# Binding a strand-and-loop site on a chitobiase-associated domain

A protein surface that mixes exposed backbone, nonpolar rings and positive charges poses a chemical problem. A binder must displace water from it while supplying partners for the polar groups it buries. The target here was such a surface, on a chitobiase/beta-hexosaminidase C-terminal domain-containing protein from Alteromonadales, and the starting design was a 92-residue minibinder.

Target sequence: MDSTGIQYRLPVPGGKIESGKLVTNVAFPGLEVQYSTDSGSSWVTWTKPVEVTSAELRTVSPDGKRFSRITSVK

Starting binder: GSTLIETKKGELDGKDLTIDIEQDGNILTVEVVAKEDGMFLASVEVTYDIEDPSKLSVRINYHKDVDPKEAKKLIKKLIKLAIKIIKEVLNQ

Computed backbone of the complex, before any changes:
């Protein structure tokens, strides 16, 4: 961690809708991917391809306290 | 807290780029994320302290399945782009 007090953000996930299902990837193992289909009102952990037409995505640290920027997928 | 100045889109070597520019006091941060067909390839985050130019920091991530030689080429270009953007913001 940077000792200068600079804010640390997690890397964003990748994602695409492939054959009607959301598939994702992450920069490195151990990052949890969450998706939302209600504009960020609720977040679900992505563990396998899911049938959606669009989603917002974020990564989450193991302790649940740090997040990436939100990215959108159609 | 930090303030998002701008989000830009671009393309480099056939890759889709998303560029986020933030400022928090004297700290300017540029994040460049490269994706292919929506999937994450690499990202670079460059942080620059306006009060102390010697404290430029670079954080690099690339996906494990990207060929390391190709990742290195891409990351070098992303760093150059982020630094170019920082210079542009400072000269305005």

Nothing was tested at the bench; all structures and binding effects were computed predictions.

Each variant was built on the incumbent, the best design so far, and compared with it. Mutated residues always belong to the binder, and the partners they touch belong to the target.

## 1. p.Glu22Tyr and p.Glu31Asp

Binder Glu22, on strand 2, formed salt bridges with target Arg9 and Arg69, and Glu31, on strand 3, paired with Arg69. With both mutations, the binder was predicted to bind less avidly.

Tyr22 only grazed Arg69, and the shorter Asp31 had no lasting partner. Binder Glu45 picked up Arg9, but this apparently did not repay the lost charge pairs.

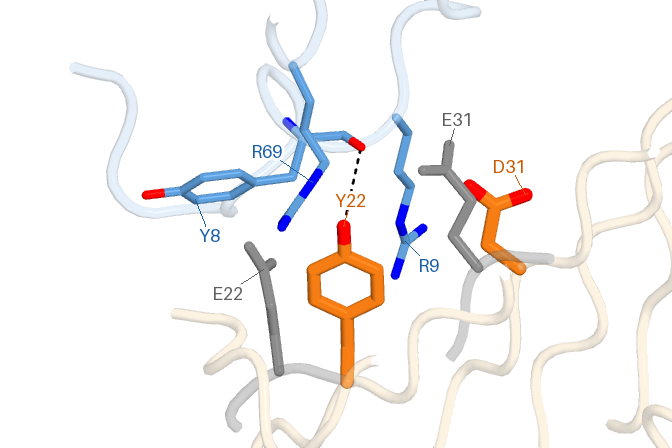
Mutations p.Glu22Tyr and p.Glu31Asp near target Tyr8, Arg9 and Arg69, with old side chains gray, new ones orange and target residues blue. Here and below, any dashes link polar atoms that lie close in one sampled model; the description keeps to bonds found in a majority of the models.

## 2. p.Gly38Ala and p.Asn61Gln

Loop residue Gly38 made a backbone-to-backbone hydrogen bond with target Gly15, while Asn61, on strand 5, lay against Pro11 and Ala27. Together the mutations made for a worse predicted binder.

Ala38 kept the bond and added Lys16, and Gln61 exchanged Ala27 for Phe28. Binder His63 gained a hydrogen bond to the Val26 backbone, and binder Lys64 reached Pro29. These contacts did not explain the decline.

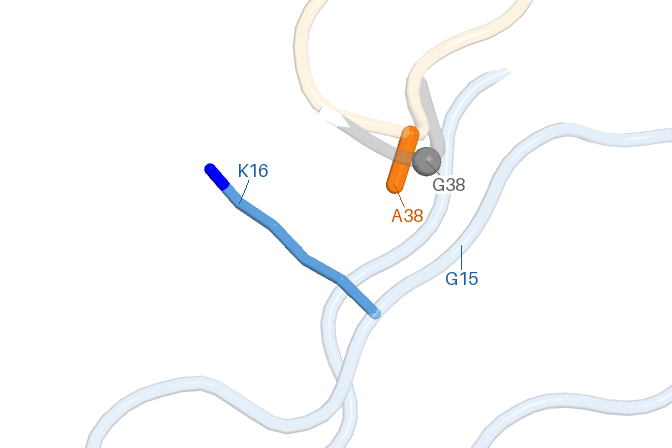
Mutation p.Gly38Ala beside target Gly15 and Lys16.

## 3. p.Glu31Ile and p.Met39Asp

Glu31 paired with target Arg69, and Met39, on strand 4, spread across Gly15, Lys16, Val23, Thr24 and Asn25. Predicted affinity was severely compromised.

The variant could not be placed reliably on the target. Burying a carboxylate in place of flexible, nonpolar methionine was plausibly costly, although the acid at position 31 was lost too.

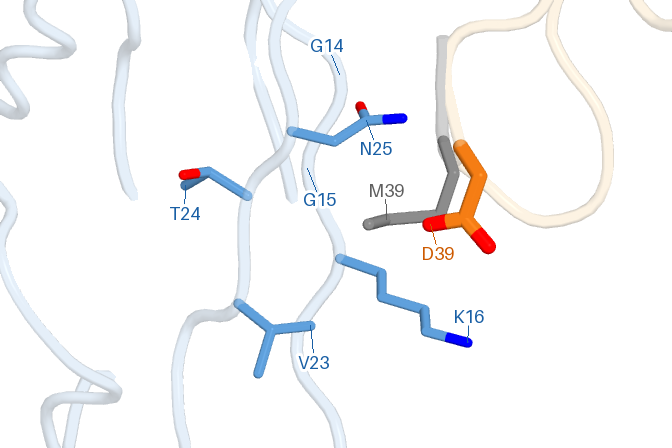
Mutation p.Met39Asp, laid onto the earlier design's pose, near target Gly15, Lys16, Val23, Thr24 and Asn25.

## 4. p.Asp37Pro and p.Arg59Ser

Loop residue Asp37 formed a salt bridge with target Lys16, and Arg59, on strand 5, rested against Tyr8. With these mutations applied, the association was expected to weaken.

Pro37 merely brushed Lys16. Ser59 still met Tyr8, to which binder Ser57 now hydrogen-bonded. The missing salt bridge was a plausible cause, though the smaller side chain at 59 could have contributed.

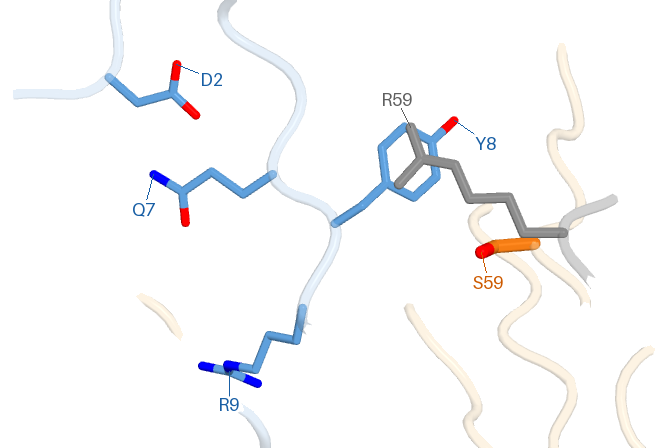
Mutation p.Arg59Ser near target Gln7, Tyr8 and Arg9.

## 5. p.Leu4Glu and p.Asn61Gly

Leu4, on strand 1, had no persistent partner, whereas Asn61 touched target Pro11 and Ala27. The variant was modelled as a far weaker binder than the incumbent.

No dependable bound arrangement emerged. Glycine removes the side chain and tends to destabilize strands, which may have undermined this patch, but an effect of Glu4 could not be excluded.

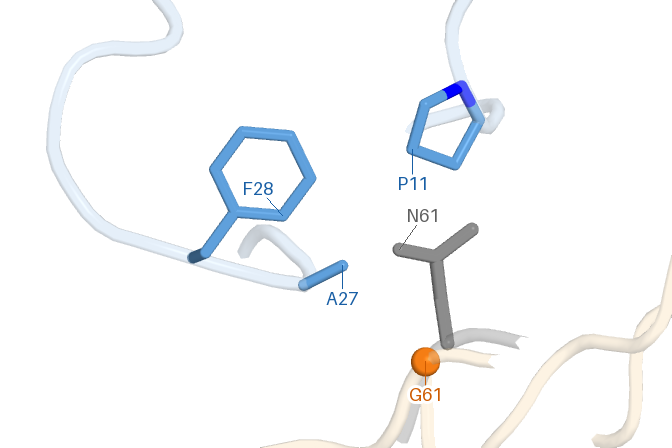
Mutation p.Asn61Gly near target Pro11, Ala27 and Phe28.

## 6. p.Glu22Asp and p.Asn61Tyr

Glu22 bridged target Arg9 and Arg69, and Asn61 lay against Pro11 and Ala27. Predicted binding improved, and both mutations were carried forward in a new incumbent.

Asp22 preserved the salt bridges, while Tyr61 met Pro11 and Phe28. Binder Phe40 also reached Pro11, and binder His63 bonded to the Val26 backbone. Aromatic rings sit well against proline and phenylalanine, a likely benefit, though neither mutation was made alone.

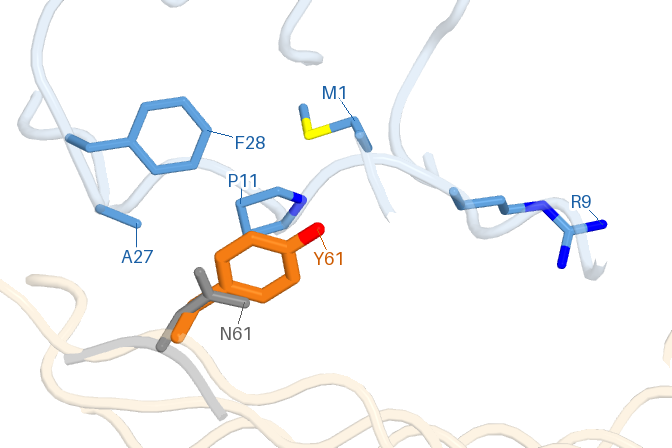
Mutation p.Asn61Tyr near target Arg9, Pro11, Ala27 and Phe28.

## 7. p.Met39Ser and p.Lys55Gln

Met39 covered target Gly15, Lys16, Thr24 and Asn25, while loop residue Lys55 made no regular contact. The model suggested that this variant would bind far less avidly.

Its position on the target was uncertain. Like aspartate earlier, serine was short and polar, so losing methionine's broad coverage seemed the likelier cause.

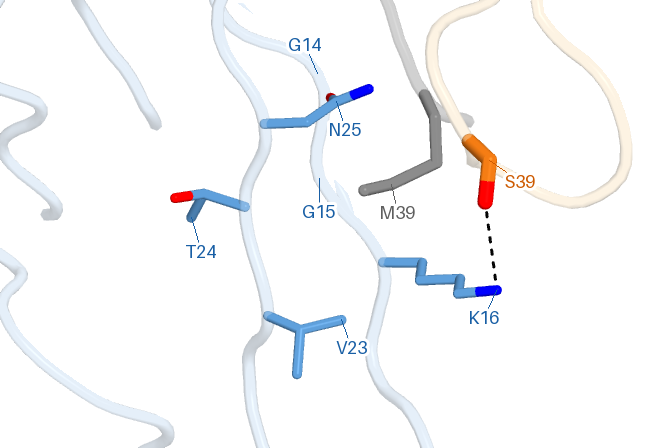
Mutation p.Met39Ser near target Gly15, Lys16, Val23, Thr24 and Asn25.

## 8. p.Tyr62Trp

Tyr62, on strand 5, only skimmed target Ala27. The mutation made for an essentially unchanged predicted binder, and the incumbent stayed.

Trp62 was equally marginal, and binder His63 lost its bond to Val26. Neighbouring side chains on a strand point in opposite directions, so position 62 probably faced away from the patch that Tyr61 covered.

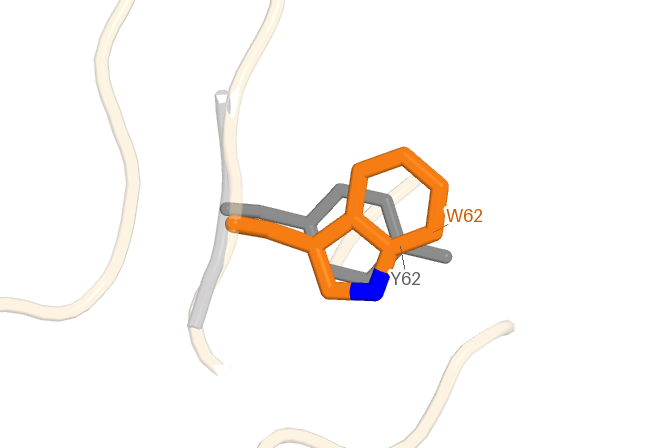
Mutation p.Tyr62Trp, with no target residue close enough to be drawn.

## 9. p.Asp37Ala and p.Phe40Val

Asp37 paired with target Lys16. Phe40, on strand 4, contacted Pro11, Val12 and Ala27, and its backbone hydrogen-bonded to Asn25. Computed affinity fell sharply.

Ala37 scarcely reached Lys16. Val40 kept the backbone bond but lay against Pro13 and Gly14 instead. Binder Met39 gained Val23, while binder Lys35 and His63 lost their bonds to the target backbone. Both the missing ring and the missing charge could have mattered.

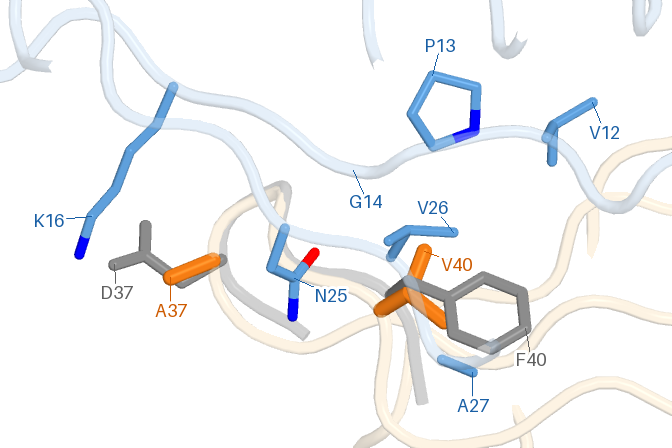
Mutations p.Phe40Val and p.Asp37Ala near target Val12, Pro13, Gly14, Lys16, Asn25 and Ala27.

## 10. p.Leu4Phe and p.Ser57Leu

Leu4 grazed target Arg69, and Ser57, on strand 5, hydrogen-bonded to Tyr8. The association was expected to persist largely unchanged, so neither mutation was kept.

Phe4 found no stable partner, Leu57 leaned against Tyr8, and binder Asp20 lost its salt bridge to Arg69. Tyrosine offers both a hydroxyl and a ring, so one kind of contact may have substituted for the other.

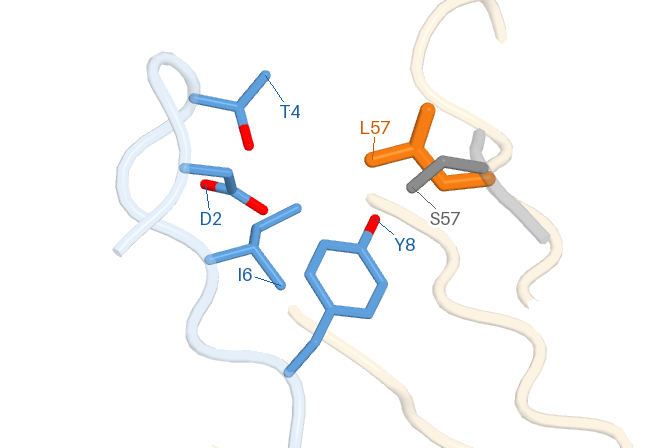
Mutation p.Ser57Leu near target Thr4, Ile6 and Tyr8.

## 11. p.Gly38Ser and p.Tyr61Gly

Gly38 bonded to the backbone of target Gly15, and Tyr61 covered Pro11 and Phe28. This variant was predicted to be a much weaker binder.

The model settled on no trustworthy complex, as with the earlier glycine at 61. Removing the ring was a likely cause, though serine may also have strained a loop suited to glycine.

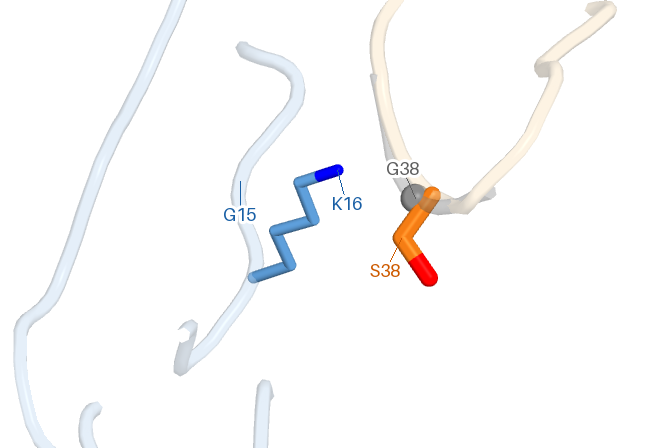
Mutation p.Gly38Ser beside target Gly15 and Lys16.

## 12. p.Arg59Lys

Arg59 rested against target Tyr8. With lysine there, predicted binding held steady, and the incumbent was retained.

Lys59 kept the contact. Both side chains are long and positively charged, and can lie along an aromatic ring, so arginine's guanidinium group appeared dispensable.

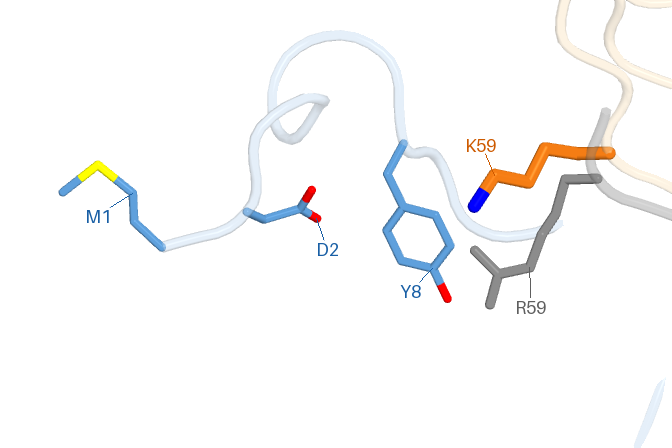
Mutation p.Arg59Lys near target Met1, Asp2 and Tyr8.

## 13. p.Asp22Tyr

Asp22 formed salt bridges with target Arg9 and Arg69. With tyrosine in its place, the binder was expected to bind less avidly.

Tyr22 lay against both arginines and hydrogen-bonded to Arg69, while binder Phe40 lost Pro11. This lone mutation echoed the first variant, suggesting that the arginines favored a negative charge over a neutral ring.

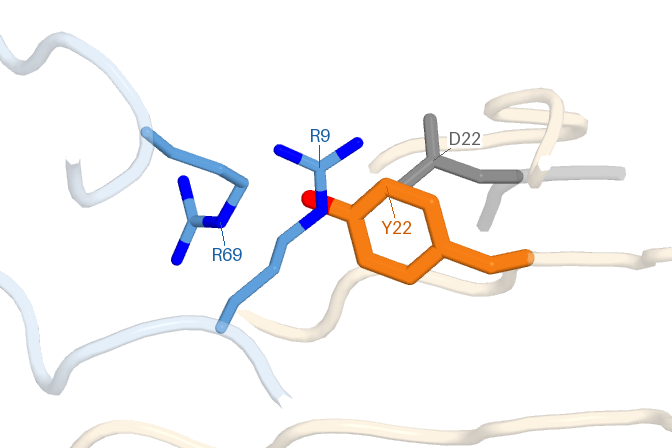
Mutation p.Asp22Tyr beside target Arg9 and Arg69.

## 14. p.Phe40His

Phe40 contacted target Pro11, Val12 and Ala27, with a backbone bond to Asn25. Histidine made for a far worse predicted binder.

His40 retained Asn25 and Ala27 but lost Pro11 and Val12, although binder Tyr61 gained a bond to the Arg9 backbone. The smaller, more polar ring probably suited this nonpolar patch poorly. As with valine, keeping the backbone bond was not enough.

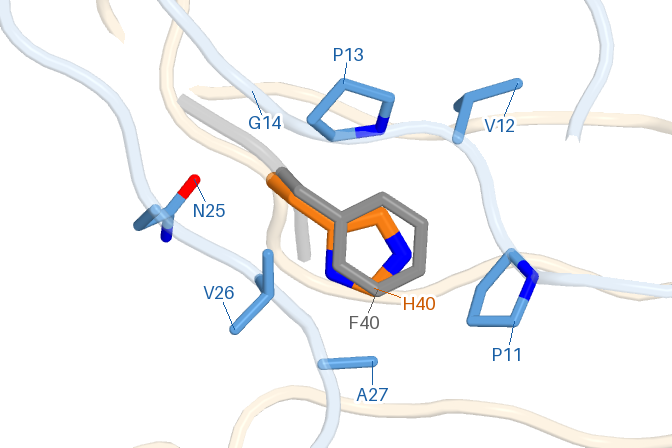
Mutation p.Phe40His near target Pro11, Val12, Asn25 and Ala27.

## 15. p.Thr29Trp and p.His63Ile

Thr29, on strand 3, had no consistent partner. Loop residue His63 touched target Asn25 and bonded to the Val26 backbone. Predicted affinity was essentially unaltered, and neither mutation was adopted.

Trp29 reached Ile6 and Arg9, whereas Ile63 only skimmed Asn25, Val26 and Ala27. A gain may have offset a loss, or both changes may have mattered little.

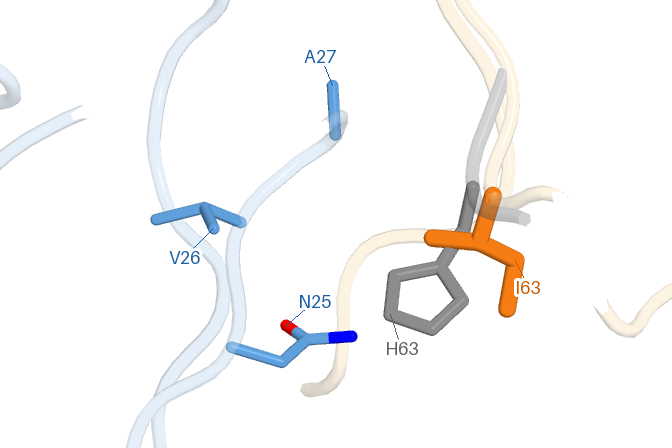
Mutation p.His63Ile near target Asn25, Val26 and Ala27.

## 16. p.Thr18Glu and p.Glu45Ile

Thr18, on strand 2, made no lasting contact, and Glu45, on strand 4, lay against target Tyr8. The association was predicted to strengthen, and the variant became the incumbent with both mutations.

Glu18 hydrogen-bonded to Thr71, and Ile45 settled against Arg9. Binder Thr29 gained Arg9 and Tyr61 gained Ala27, while binder Ser2 and His63 lost hydrogen bonds to Arg9 and Val26, respectively. Glutamate's longer reach and isoleucine's fit with the nonpolar stem of arginine could each have helped.

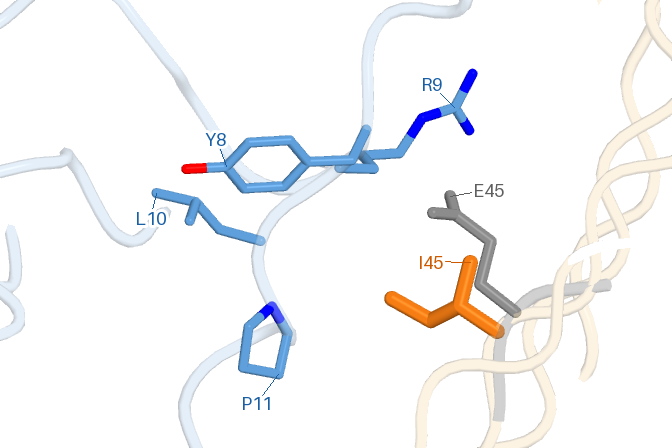
Mutation p.Glu45Ile near target Tyr8, Arg9, Leu10 and Pro11.

## 17. p.Leu4Trp and p.Thr7Trp

On strand 1, Leu4 brushed target Arg69 and Thr7 had no regular partner. The variant was computed to bind about as well as the incumbent, which remained in place.

Trp4 made no sustained contact, and Trp7 just grazed Arg69. These large rings probably lay too far toward the rim to bury useful surface.

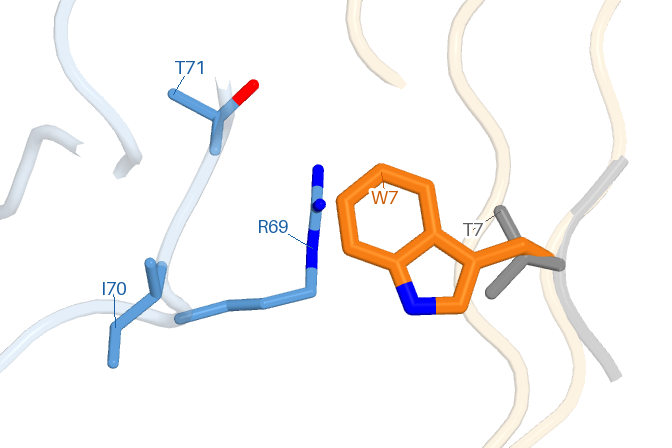
Mutation p.Thr7Trp near target Arg69, Ile70 and Thr71.

## 18. p.Val33Thr

Val33, on strand 3, sat against target Val12. With threonine, predicted binding improved, and the mutation was carried forward.

Thr33, similar in shape but bearing a hydroxyl, kept Val12. Binder Leu4 now rested on Arg69, and binder Ile45 reached Pro11. A subtle shift in fit was possible, but the contacts at 33 did not explain the gain.

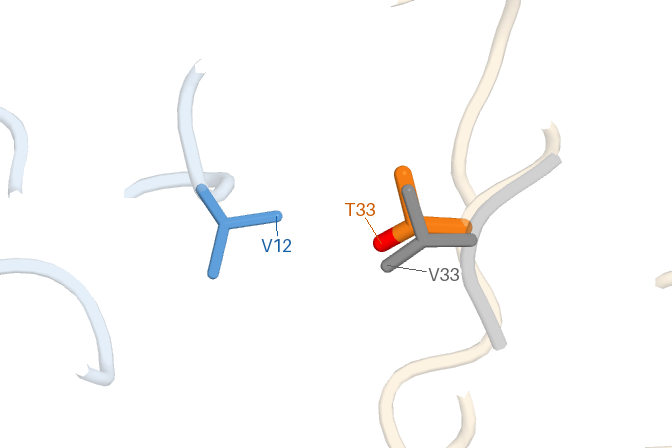
Mutation p.Val33Thr beside target Val12.

## 19. p.Tyr61Gln

Tyr61 covered target Pro11, Ala27 and Phe28. With glutamine, the binder was predicted to bind less avidly, so tyrosine stayed.

Gln61 touched the same residues, but binder Ile45 lost Pro11. A flexible amide presumably covered this nonpolar patch less effectively than a rigid ring, consistent with the earlier variant containing Gln61.

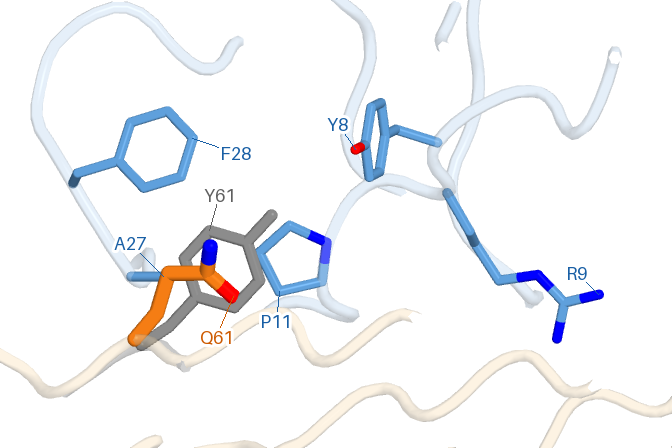
Mutation p.Tyr61Gln near target Pro11, Ala27 and Phe28.

## The final design

The best design was variant 18, carrying p.Thr18Glu, p.Glu22Asp, p.Val33Thr, p.Glu45Ile and p.Asn61Tyr. It was predicted to bind far better than the start, with a confidently modelled interface.

Final binder: GSTLIETKKGELDGKDLEIDIDQDGNILTVEVTAKEDGMFLASVIVTYDIEDPSKLSVRIYYHKDVDPKEAKKLIKKLIKLAIKIIKEVLNQ

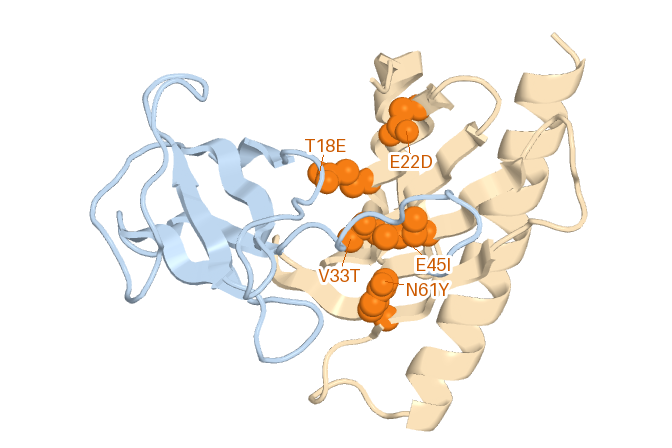
The whole final complex, with the target pale blue, the binder pale orange and side chains that differ from the start shown as orange spheres.

## What the target asked of a binder

The predictions favored nonpolar coverage of the target's proline-rich loop and its neighbours. Binder Phe40 lay against Ala27, and Tyr61 covered Pro11, Ala27 and Phe28; single mutations supported a large aromatic ring at each. Paired mutations suggested keeping a long, nonpolar side chain at 39, over target Gly15, Lys16, Thr24 and Asn25.

They also favored an acid at binder position 22, which finally paired with target Arg9, and less certainly one at 37, facing Lys16. The final interface included hydrogen bonds from the backbones of binder Gly38 and Phe40 to Gly15 and Asn25, and from binder Glu31 and Lys35 to the backbones of Val12 and Pro13. Threonine was preferred to valine at 33, while Glu18 and Ile45 were supported only as a pair.

The changes to avoid, by prediction, were short polar residues at 39, smaller or more polar ones at 40, glycine or glutamine at 61, and tyrosine at 22. Lysine served as well as arginine at 59, and extra bulk at 4, 7 or 62 brought no expected gain.